The starting design is an antibody Fv modelled against an FeS cluster biogenesis domain-containing protein from Desulfovibrionales.

Target: MISLTEEARKELEAYFEGKEKTPIRVYLAPGGCSGPRLALALDEPGEDDETSEDNGLTLCINKELAEKVGAVTVGMTHMGFVVESEIPLPSGGNGGGCSSCCGGCGSSGGCH

Starting design: VH: QVQLVQSGAEVKKPGASVKVSCKASGYTFTSSYMNWVRQAPRQGLEWMGMIKTYSGTTRYAQKFKDRVTMTRDTSTSTVYMELSSLRSEDTAVYYCARIPLLGVFIGFDYWGQGTLVTVSS VL: DIVMTQTPLSLSVTPGQPASISCRSSESLLDSNGNSDLYWYLHKPGQPPQLLIYLASTRFSGVPDRFSGSGSGTDFTLKISRVEAEDVGVYYCMQSLGETPTFGGGTKVEIK

Computed backbone of the complex, before any changes:
Amino acid sequence: MISLTEEARKELEAYFEGKEKTPIRVYLAPGGCSGPRLALALDEPGEDDETSEDNGLTLCINKELAEKVGAVTVGMTHMGFVVESEIPLPSGGNGGGCSSCCGGCGSSGGCH
Amino acid sequence: QVQLVQSGAEVKKPGASVKVSCKASGYTFTSSYMNWVRQAPRQGLEWMGMIKTYSGTTRYAQKFKDRVTMTRDTSTSTVYMELSSLRSEDTAVYYCARIPLLGVFIGFDYWGQGTLVTVSS
Amino acid sequence: DIVMTQTPLSLSVTPGQPASISCRSSESLLDSNGNSDLYWYLHKPGQPPQLLIYLASTRFSGVPDRFSGSGSGTDFTLKISRVEAEDVGVYYCMQSLGETPTFGGGTKVEIK
Repeated sequence: MISLTEEARKELEAYFEGKEKTPIRVYLAPGGCSGPRLALALDEPGEDDETSEDNGLTLCINKELAEKVGAVTVGMTHMGFVVESEIPLPSGGNGGGCSSCCGGCGSSGGCH
Repeated sequence: QVQLVQSGAEVKKPGASVKVSCKASGYTFTSSYMNWVRQAPRQGLEWMGMIKTYSGTTRYAQKFKDRVTMTRDTSTSTVYMELSSLRSEDTAVYYCARIPLLGVFIGFDYWGQGTLVTVSS
Repeated sequence: DIVMTQTPLSLSVTPGQPASISCRSSESLLDSNGNSDLYWYLHKPGQPPQLLIYLASTRFSGVPDRFSGSGSGTDFTLKISRVEAEDVGVYYCMQSLGETPTFGGGTKVEIK
């Protein structure tokens, strides 16, 4: 389940004012050696997504991801949106031994 | 390719105003905040404020709030920063810098080339 | 405003040797997600500043893996494992947790 804080809701309403409302996806962005982070994108839900509605705005998240992170809250900071989860994401550690947390950095570029 | 292209260098007298432009390309202009950061000679970087490109809403650093105005024109994908009542200490390179609205917050990811503003008598 | 203090002011490094830059904040930079809102920039002569590291330890796209960030809360380090000629410039840390983003005073890195 994805919820919006009042501040995030107002900001998204301002963004979509005079535009067609596009669904918003919560997704897991790669974070390199520091670990992954939840982020937002404009994207249509598909068969593998769980959806939530908030005042005519559709929010979606992959079902497997939703199971891993639990409830998701979209909020605002001074510099933009922040996405928090009920179940914390694992941290990637301090980065001193990048080979273990980013063992595929050289092979896949997964630390980008 | 994200590009931010700023207007050219300016020389101004104390008490005058300057208006610097920053034209964006290579992304959806209204999906961003645009920031202005300056660097005076032999000094570090100083954030001046930002504008939400989709709404025109602004937030200014306390130091500048009485002298700065930021505006945008969505039809030309251009942001403007106007600084009034110029003083010699306003001599600096002025940068526009983007924050993407969505995605992971990564700070100011792309910057303009900078605009030198020189204030001299 | 949160004060950012960088040390050293300048660094003269033999090519191929490591470099280390310290950044300290006057207040904790931990956000509600457990991330430290700390960013590293490189300002090369004649170019705009470029983002190197975001959220204390995550490399920005295209940044070589010889750059690494570490630290949490108030104390942060940028390391360059093998300094190259193209790494010359002034390095800045920045915080975005506070209402006003603030930068450290900069660290000039030169090749000797």

Numbering is sequential along each chain. The heavy-chain CDR-H3 loop lies across a hydrophobic patch that includes target Y15, L40, L42, M79 and F81. The other heavy-chain loops reach target E11, K19 and H78, while the light chain meets target S34, R37, H78 and E84. Every structure here, and every gain or loss of binding, is computed rather than measured.

## Mutant 1

Heavy-chain L101 rests against target Y15 and F81, and light-chain N35 grazes target R37. Do L101F and N35V damage binding?

Prediction: They don't; binding improves, and this becomes the running best. The new ring also reaches target L12, while the valine meets target R37 as heavy-chain V104 and light-chain L55 leave it. Fuller hydrophobic packing may explain the gain, but neither edit is isolated.

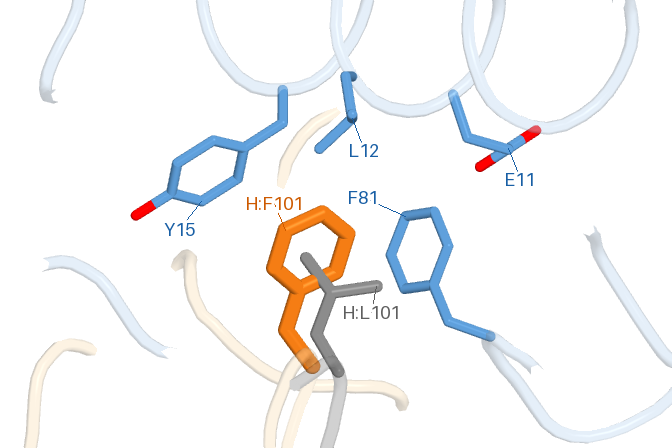
Heavy-chain L101F, old side chain gray and new orange, with target E11, L12, Y15 and F81 in blue. Here and below, any dashes link polar atoms that lie close in one sampled model; the text counts only contacts that most of the models share.

## Mutant 2

Heavy-chain L102 nestles among target L40, A41, L42 and F81; light-chain G34 has no stable contact. Do L102E and G34R weaken binding?

Prediction: Yes, greatly. The glutamate only skims the patch, and the arginine finds no partner. A charge probably suits this greasy surface poorly.

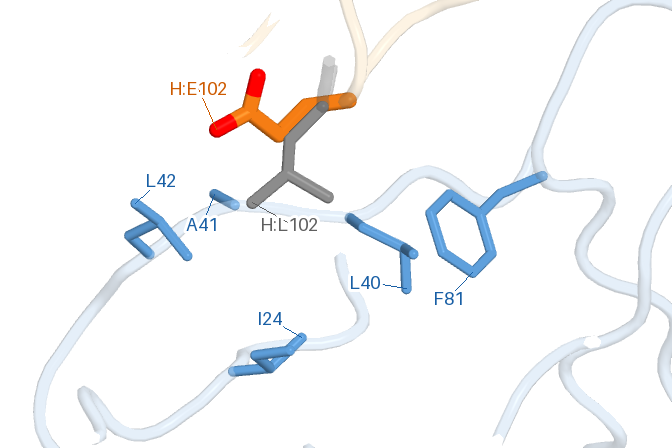
Heavy-chain L102E with target L40, A41, L42 and F81.

## Mutant 3

Heavy-chain F108 leans on target M79, and the light-chain L55 backbone hydrogen-bonds to target S34. Do F108E and L55D affect binding at all?

Prediction: Yes, they weaken it severely. No reliable pose emerges, so contacts cannot explain the loss, though burying two carboxylates would plausibly be costly.

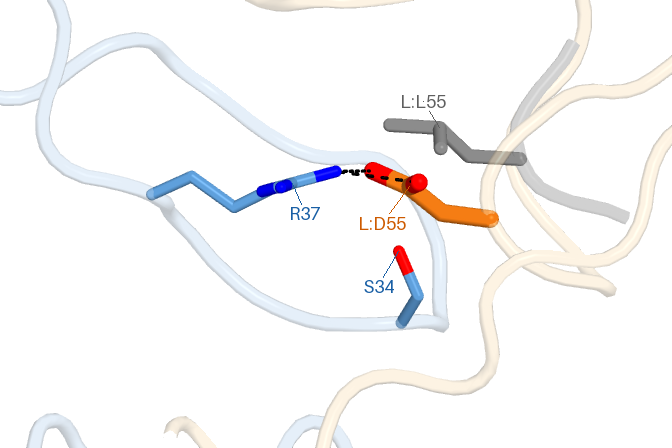
Light-chain L55D with target S34 and R37.

## Mutant 4

Heavy-chain L102G removes the side chain touching target L40, A41, L42 and F81, while light-chain G34H alters an unengaged position. Does this pair damage binding?

Prediction: It does, badly. The pose shifts, and the glycine takes over heavy-chain G103's backbone hydrogen bond to target L40. The histidine stays unengaged. Lost hydrophobic bulk is a likely cause.

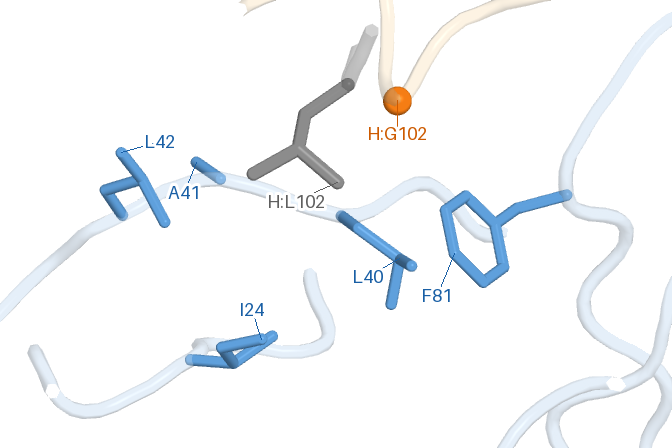
Heavy-chain L102G with target L40, A41, L42 and F81.

## Mutant 5

Heavy-chain S31 hydrogen-bonds to target Y15, and heavy-chain Y33 covers target M79 and G80. Do S31L and Y33Q weaken binding?

Prediction: Yes, sharply. The leucine lies against target Y15, but the glutamine holds no lasting contact. Losing the aromatic ring may be the main cost, though either edit could contribute.

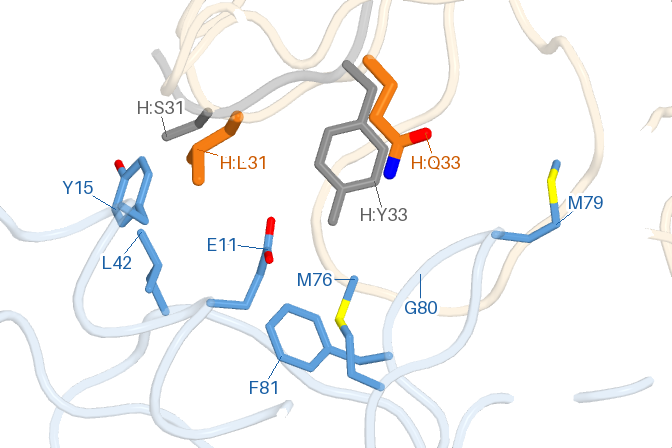
Heavy-chain Y33Q and S31L with target Y15, M79 and G80.

## Mutant 6

Heavy-chain S55 brushes target A14, and light-chain E99 sits against target H78. Do S55R and E99S do anything to binding?

Prediction: Yes, they weaken it greatly. The arginine presses on target A14, but the serine hardly reaches target H78, and heavy-chain Y33 leaves target M79 and G80. Those losses seem to outweigh the new contact.

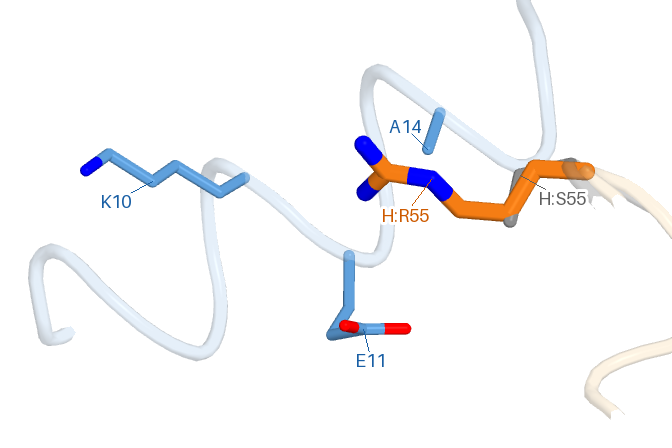
Heavy-chain S55R with target K10, E11 and A14.

## Mutant 7

Light-chain E99R reverses the charge lying against target H78. Does it damage binding?

Prediction: It does; binding suffers. The arginine still touches that histidine, and light-chain S57 gains target C33, so lost contacts are no explanation. The site may prefer an acidic side chain.

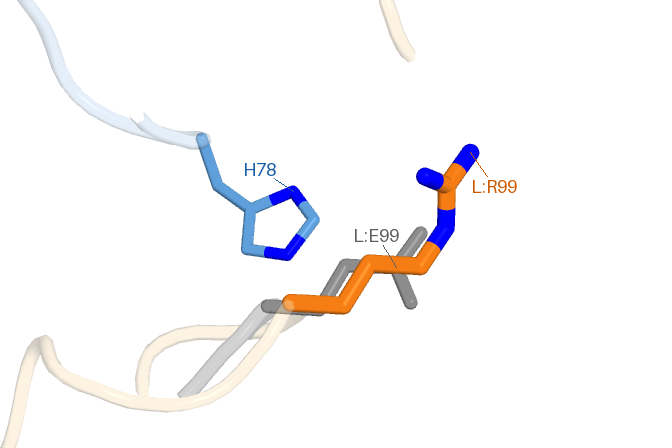
Light-chain E99R with target H78.

## Mutant 8

Light-chain E99G removes the side chain beside target H78 altogether. Does it weaken binding?

Prediction: Yes, it does. Glycine scarcely reaches the histidine. Taken with E99R, this suggests that both the reach and the charge of glutamate matter.

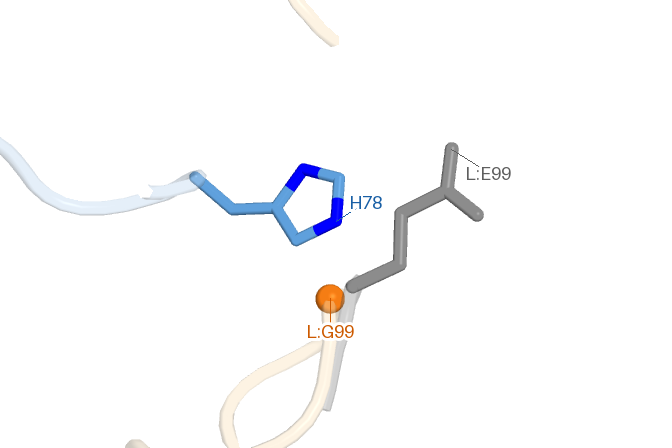
Light-chain E99G with target H78.

## Mutant 9

Heavy-chain L102Y puts a phenol ring where leucine meets target L40, A41, L42 and F81. Does it change binding at all?

Prediction: Yes, it weakens it markedly. Tyrosine keeps target L40 and L42 but loses the others. Either its shape or its hydroxyl may fit poorly.

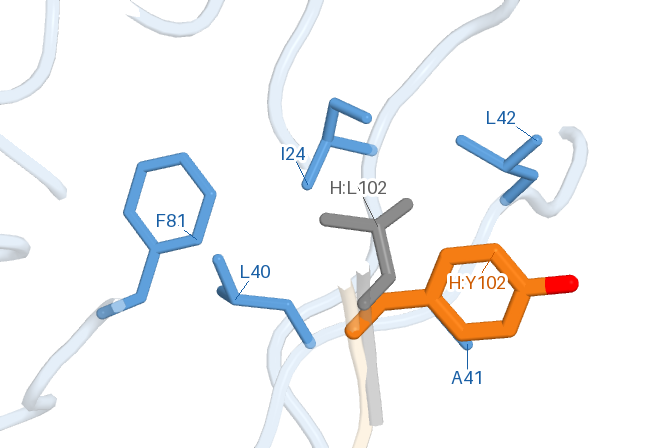
Heavy-chain L102Y with target L40, A41, L42 and F81.

## Mutant 10

Heavy-chain L102F replaces the same leucine, in the same hydrophobic patch, with a plain aromatic ring. Does it damage binding?

Prediction: It doesn't; binding improves, and the edit joins the running best. Phenylalanine keeps target L40 and L42 and trades target A41 and F81 for Y15 and I24. Since a ring fits, tyrosine's problem is probably its hydroxyl.

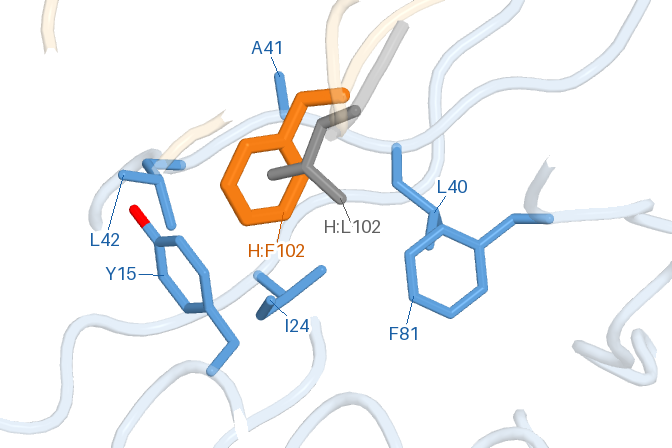
Heavy-chain L102F with target Y15, I24, L40 and L42.

## Mutant 11

Light-chain S32 hydrogen-bonds to target E84, and light-chain N33 skims target V82, V83 and E84. Do S32E and N33G weaken binding?

Prediction: Yes, they do. The new glutamate lies against target E84, and the glycine makes no stable contact. Repulsion between the two acids is a likely contributor.

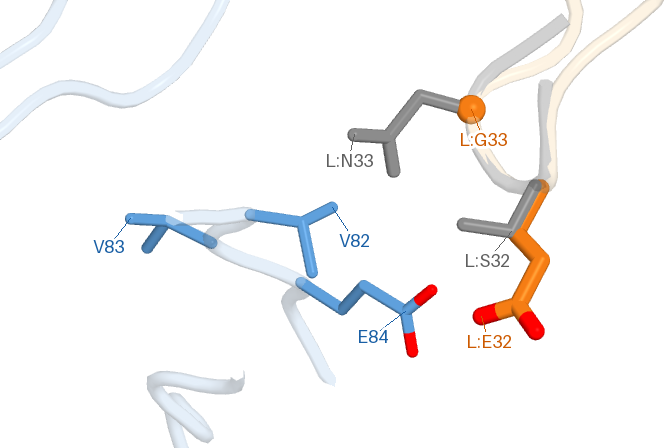
Light-chain S32E and N33G with target V82, V83 and E84.

## Mutant 12

Heavy-chain Y54 hydrogen-bonds to target E11 and covers target A14 and Y15. Heavy-chain F102 meets target Y15, I24, L40 and L42. Do Y54R and F102R make any difference to binding?

Prediction: Yes, they weaken it drastically. The pose is too uncertain to read, but exchanging two packed rings for charges plausibly disrupts the hydrophobic interface.

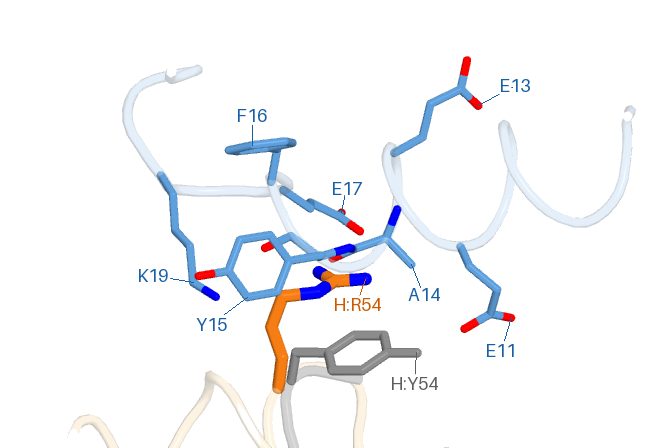
Heavy-chain Y54R, laid onto the earlier design's pose, with target E11, A14 and Y15.

## Mutant 13

Heavy-chain S31 hydrogen-bonds to target Y15, and heavy-chain F105 rests on target M79. Do S31A and F105G damage binding?

Prediction: They don't; binding improves, and both enter the running best. The alanine touches target Y15, and the glycine grazes target F81. Heavy-chain V104 gains target A39 and L40, and heavy-chain F101 gains target E11. In exchange, heavy-chain F102 and G103 release target L40, and heavy-chain Y33 releases target M79. Glycine may let the loop resettle, although neither edit can be credited alone.

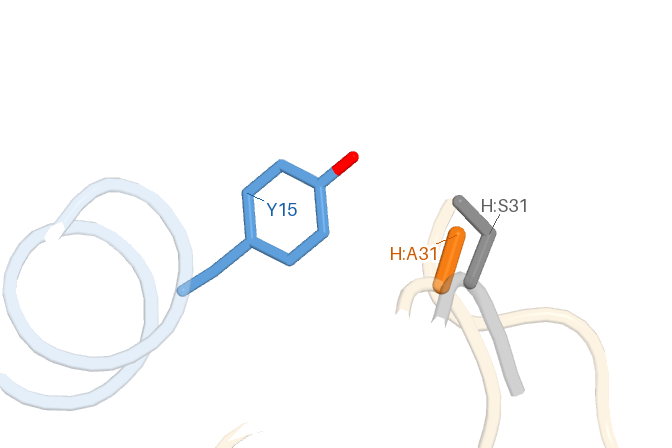
Heavy-chain S31A with target Y15.

## Mutant 14

Heavy-chain A31 touches target Y15, and heavy-chain Y33 lies over target G80. Do A31V and Y33R weaken binding?

Prediction: Yes, greatly. Valine keeps the contact with target Y15, but arginine only brushes the surface. Among other shifts, heavy-chain R59 loses its hydrogen bond to target H78. The missing ring is again a suspect, as is extra bulk at heavy-chain position 31.

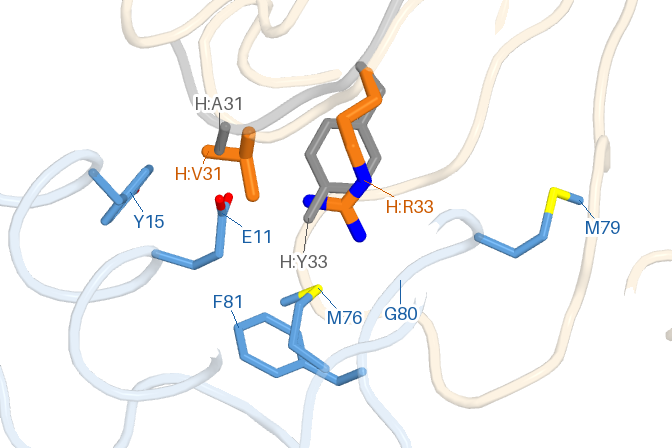
Heavy-chain Y33R and A31V with target E11, Y15, G80 and F81.

## Mutant 15

Heavy-chain F102Y adds a hydroxyl to the ring seated among target Y15, I24 and L42. Does it do anything to binding?

Prediction: Yes, it weakens it sharply. The ring keeps the same neighbours, so its contacts explain little, though heavy-chain V104 loses target F81. As with L102Y, stripping water from a hydroxyl is probably costly here.

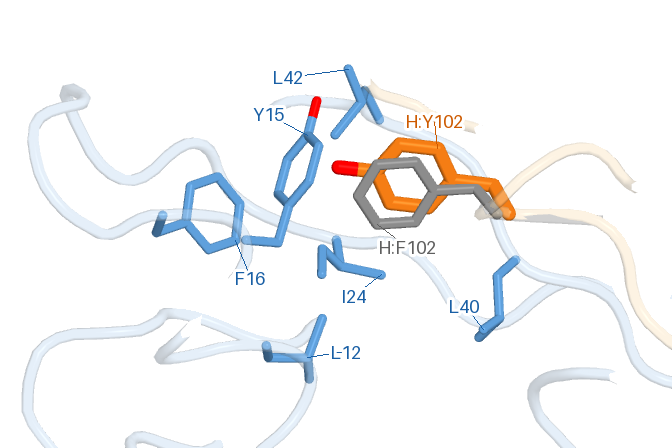
Heavy-chain F102Y with target Y15, I24 and L42.

## Mutant 16

Light-chain L55 leans on target R37, while light-chain T58 touches target G31 and hydrogen-bonds to the target G32 backbone. Do L55W and T58H damage binding?

Prediction: They do; binding suffers. Tryptophan meets target V82 instead, and histidine meets target S34. Heavy-chain T30 and R59 lose their hydrogen bonds, suggesting that the larger side chains nudge the antibody out of place.

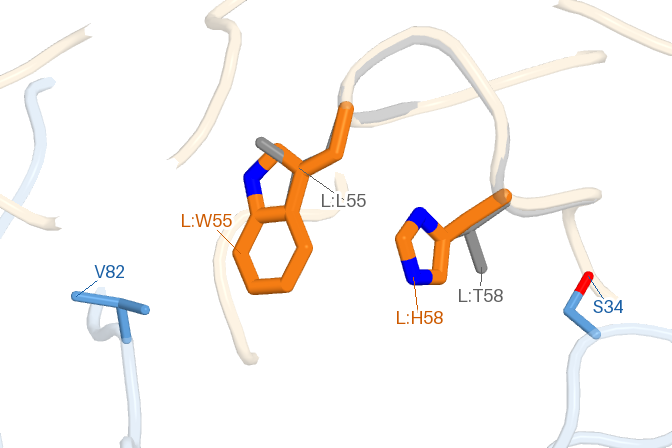
Light-chain T58H and L55W with target S34 and V82, the old binder laid onto the new pose.

## Mutant 17

Heavy-chain G103 grazes target F81. Light-chain Y54, a framework residue, lies along target R37 and hydrogen-bonds to it. Do heavy-chain G103N and light-chain Y54T weaken binding?

Prediction: Yes, they do. The asparagine residue hydrogen-bonds to the backbone of target M79 and F81, but the threonine loses target R37, and heavy-chain V104 loses target V83. The new bonds apparently fail to compensate.

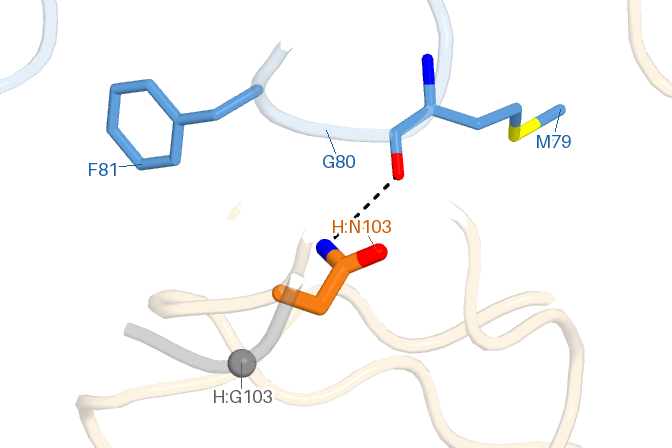
Heavy-chain G103N with target M79, G80 and F81.

## The final design

The overall best is mutant 13, predicted to bind far better than the start, with a confidently modelled interface. It carries heavy-chain S31A, L101F, L102F and F105G, plus light-chain N35V.

Final design: VH: QVQLVQSGAEVKKPGASVKVSCKASGYTFTASYMNWVRQAPRQGLEWMGMIKTYSGTTRYAQKFKDRVTMTRDTSTSTVYMELSSLRSEDTAVYYCARIPFFGVGIGFDYWGQGTLVTVSS VL: DIVMTQTPLSLSVTPGQPASISCRSSESLLDSNGVSDLYWYLHKPGQPPQLLIYLASTRFSGVPDRFSGSGSGTDFTLKISRVEAEDVGVYYCMQSLGETPTFGGGTKVEIK

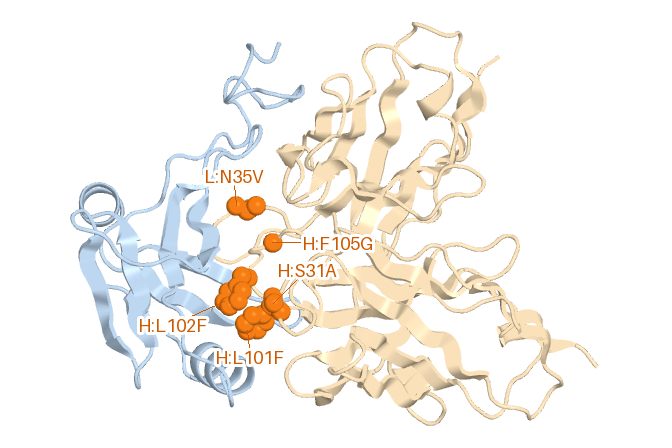
The final complex, target pale blue and binder pale orange, with side chains that differ from the start as orange spheres.

## What this target wants

The predictions favor a hydrophobic CDR-H3: heavy-chain F101 against target L12, Y15 and F81, heavy-chain F102 against target Y15, I24 and L42, and heavy-chain V104 against target A39, L40, F81 and V83. Heavy-chain I99 and F108 help enclose target M79. The clearest evidence is at heavy-chain position 102, where phenylalanine beats leucine and tyrosine falls far behind both. Small residues at heavy-chain positions 31 and 105 are favored as a pair.

Around that core, single edits support light-chain E99 beside target H78. Paired edits suggest, less firmly, keeping heavy-chain Y33 and Y54, light-chain Y54 on target R37, and a small hydrogen-bond donor facing target E84. The predictions disfavor charges in the hydrophobic core, an acid beside target E84, and bulky rings placed together at light-chain positions 55 and 58.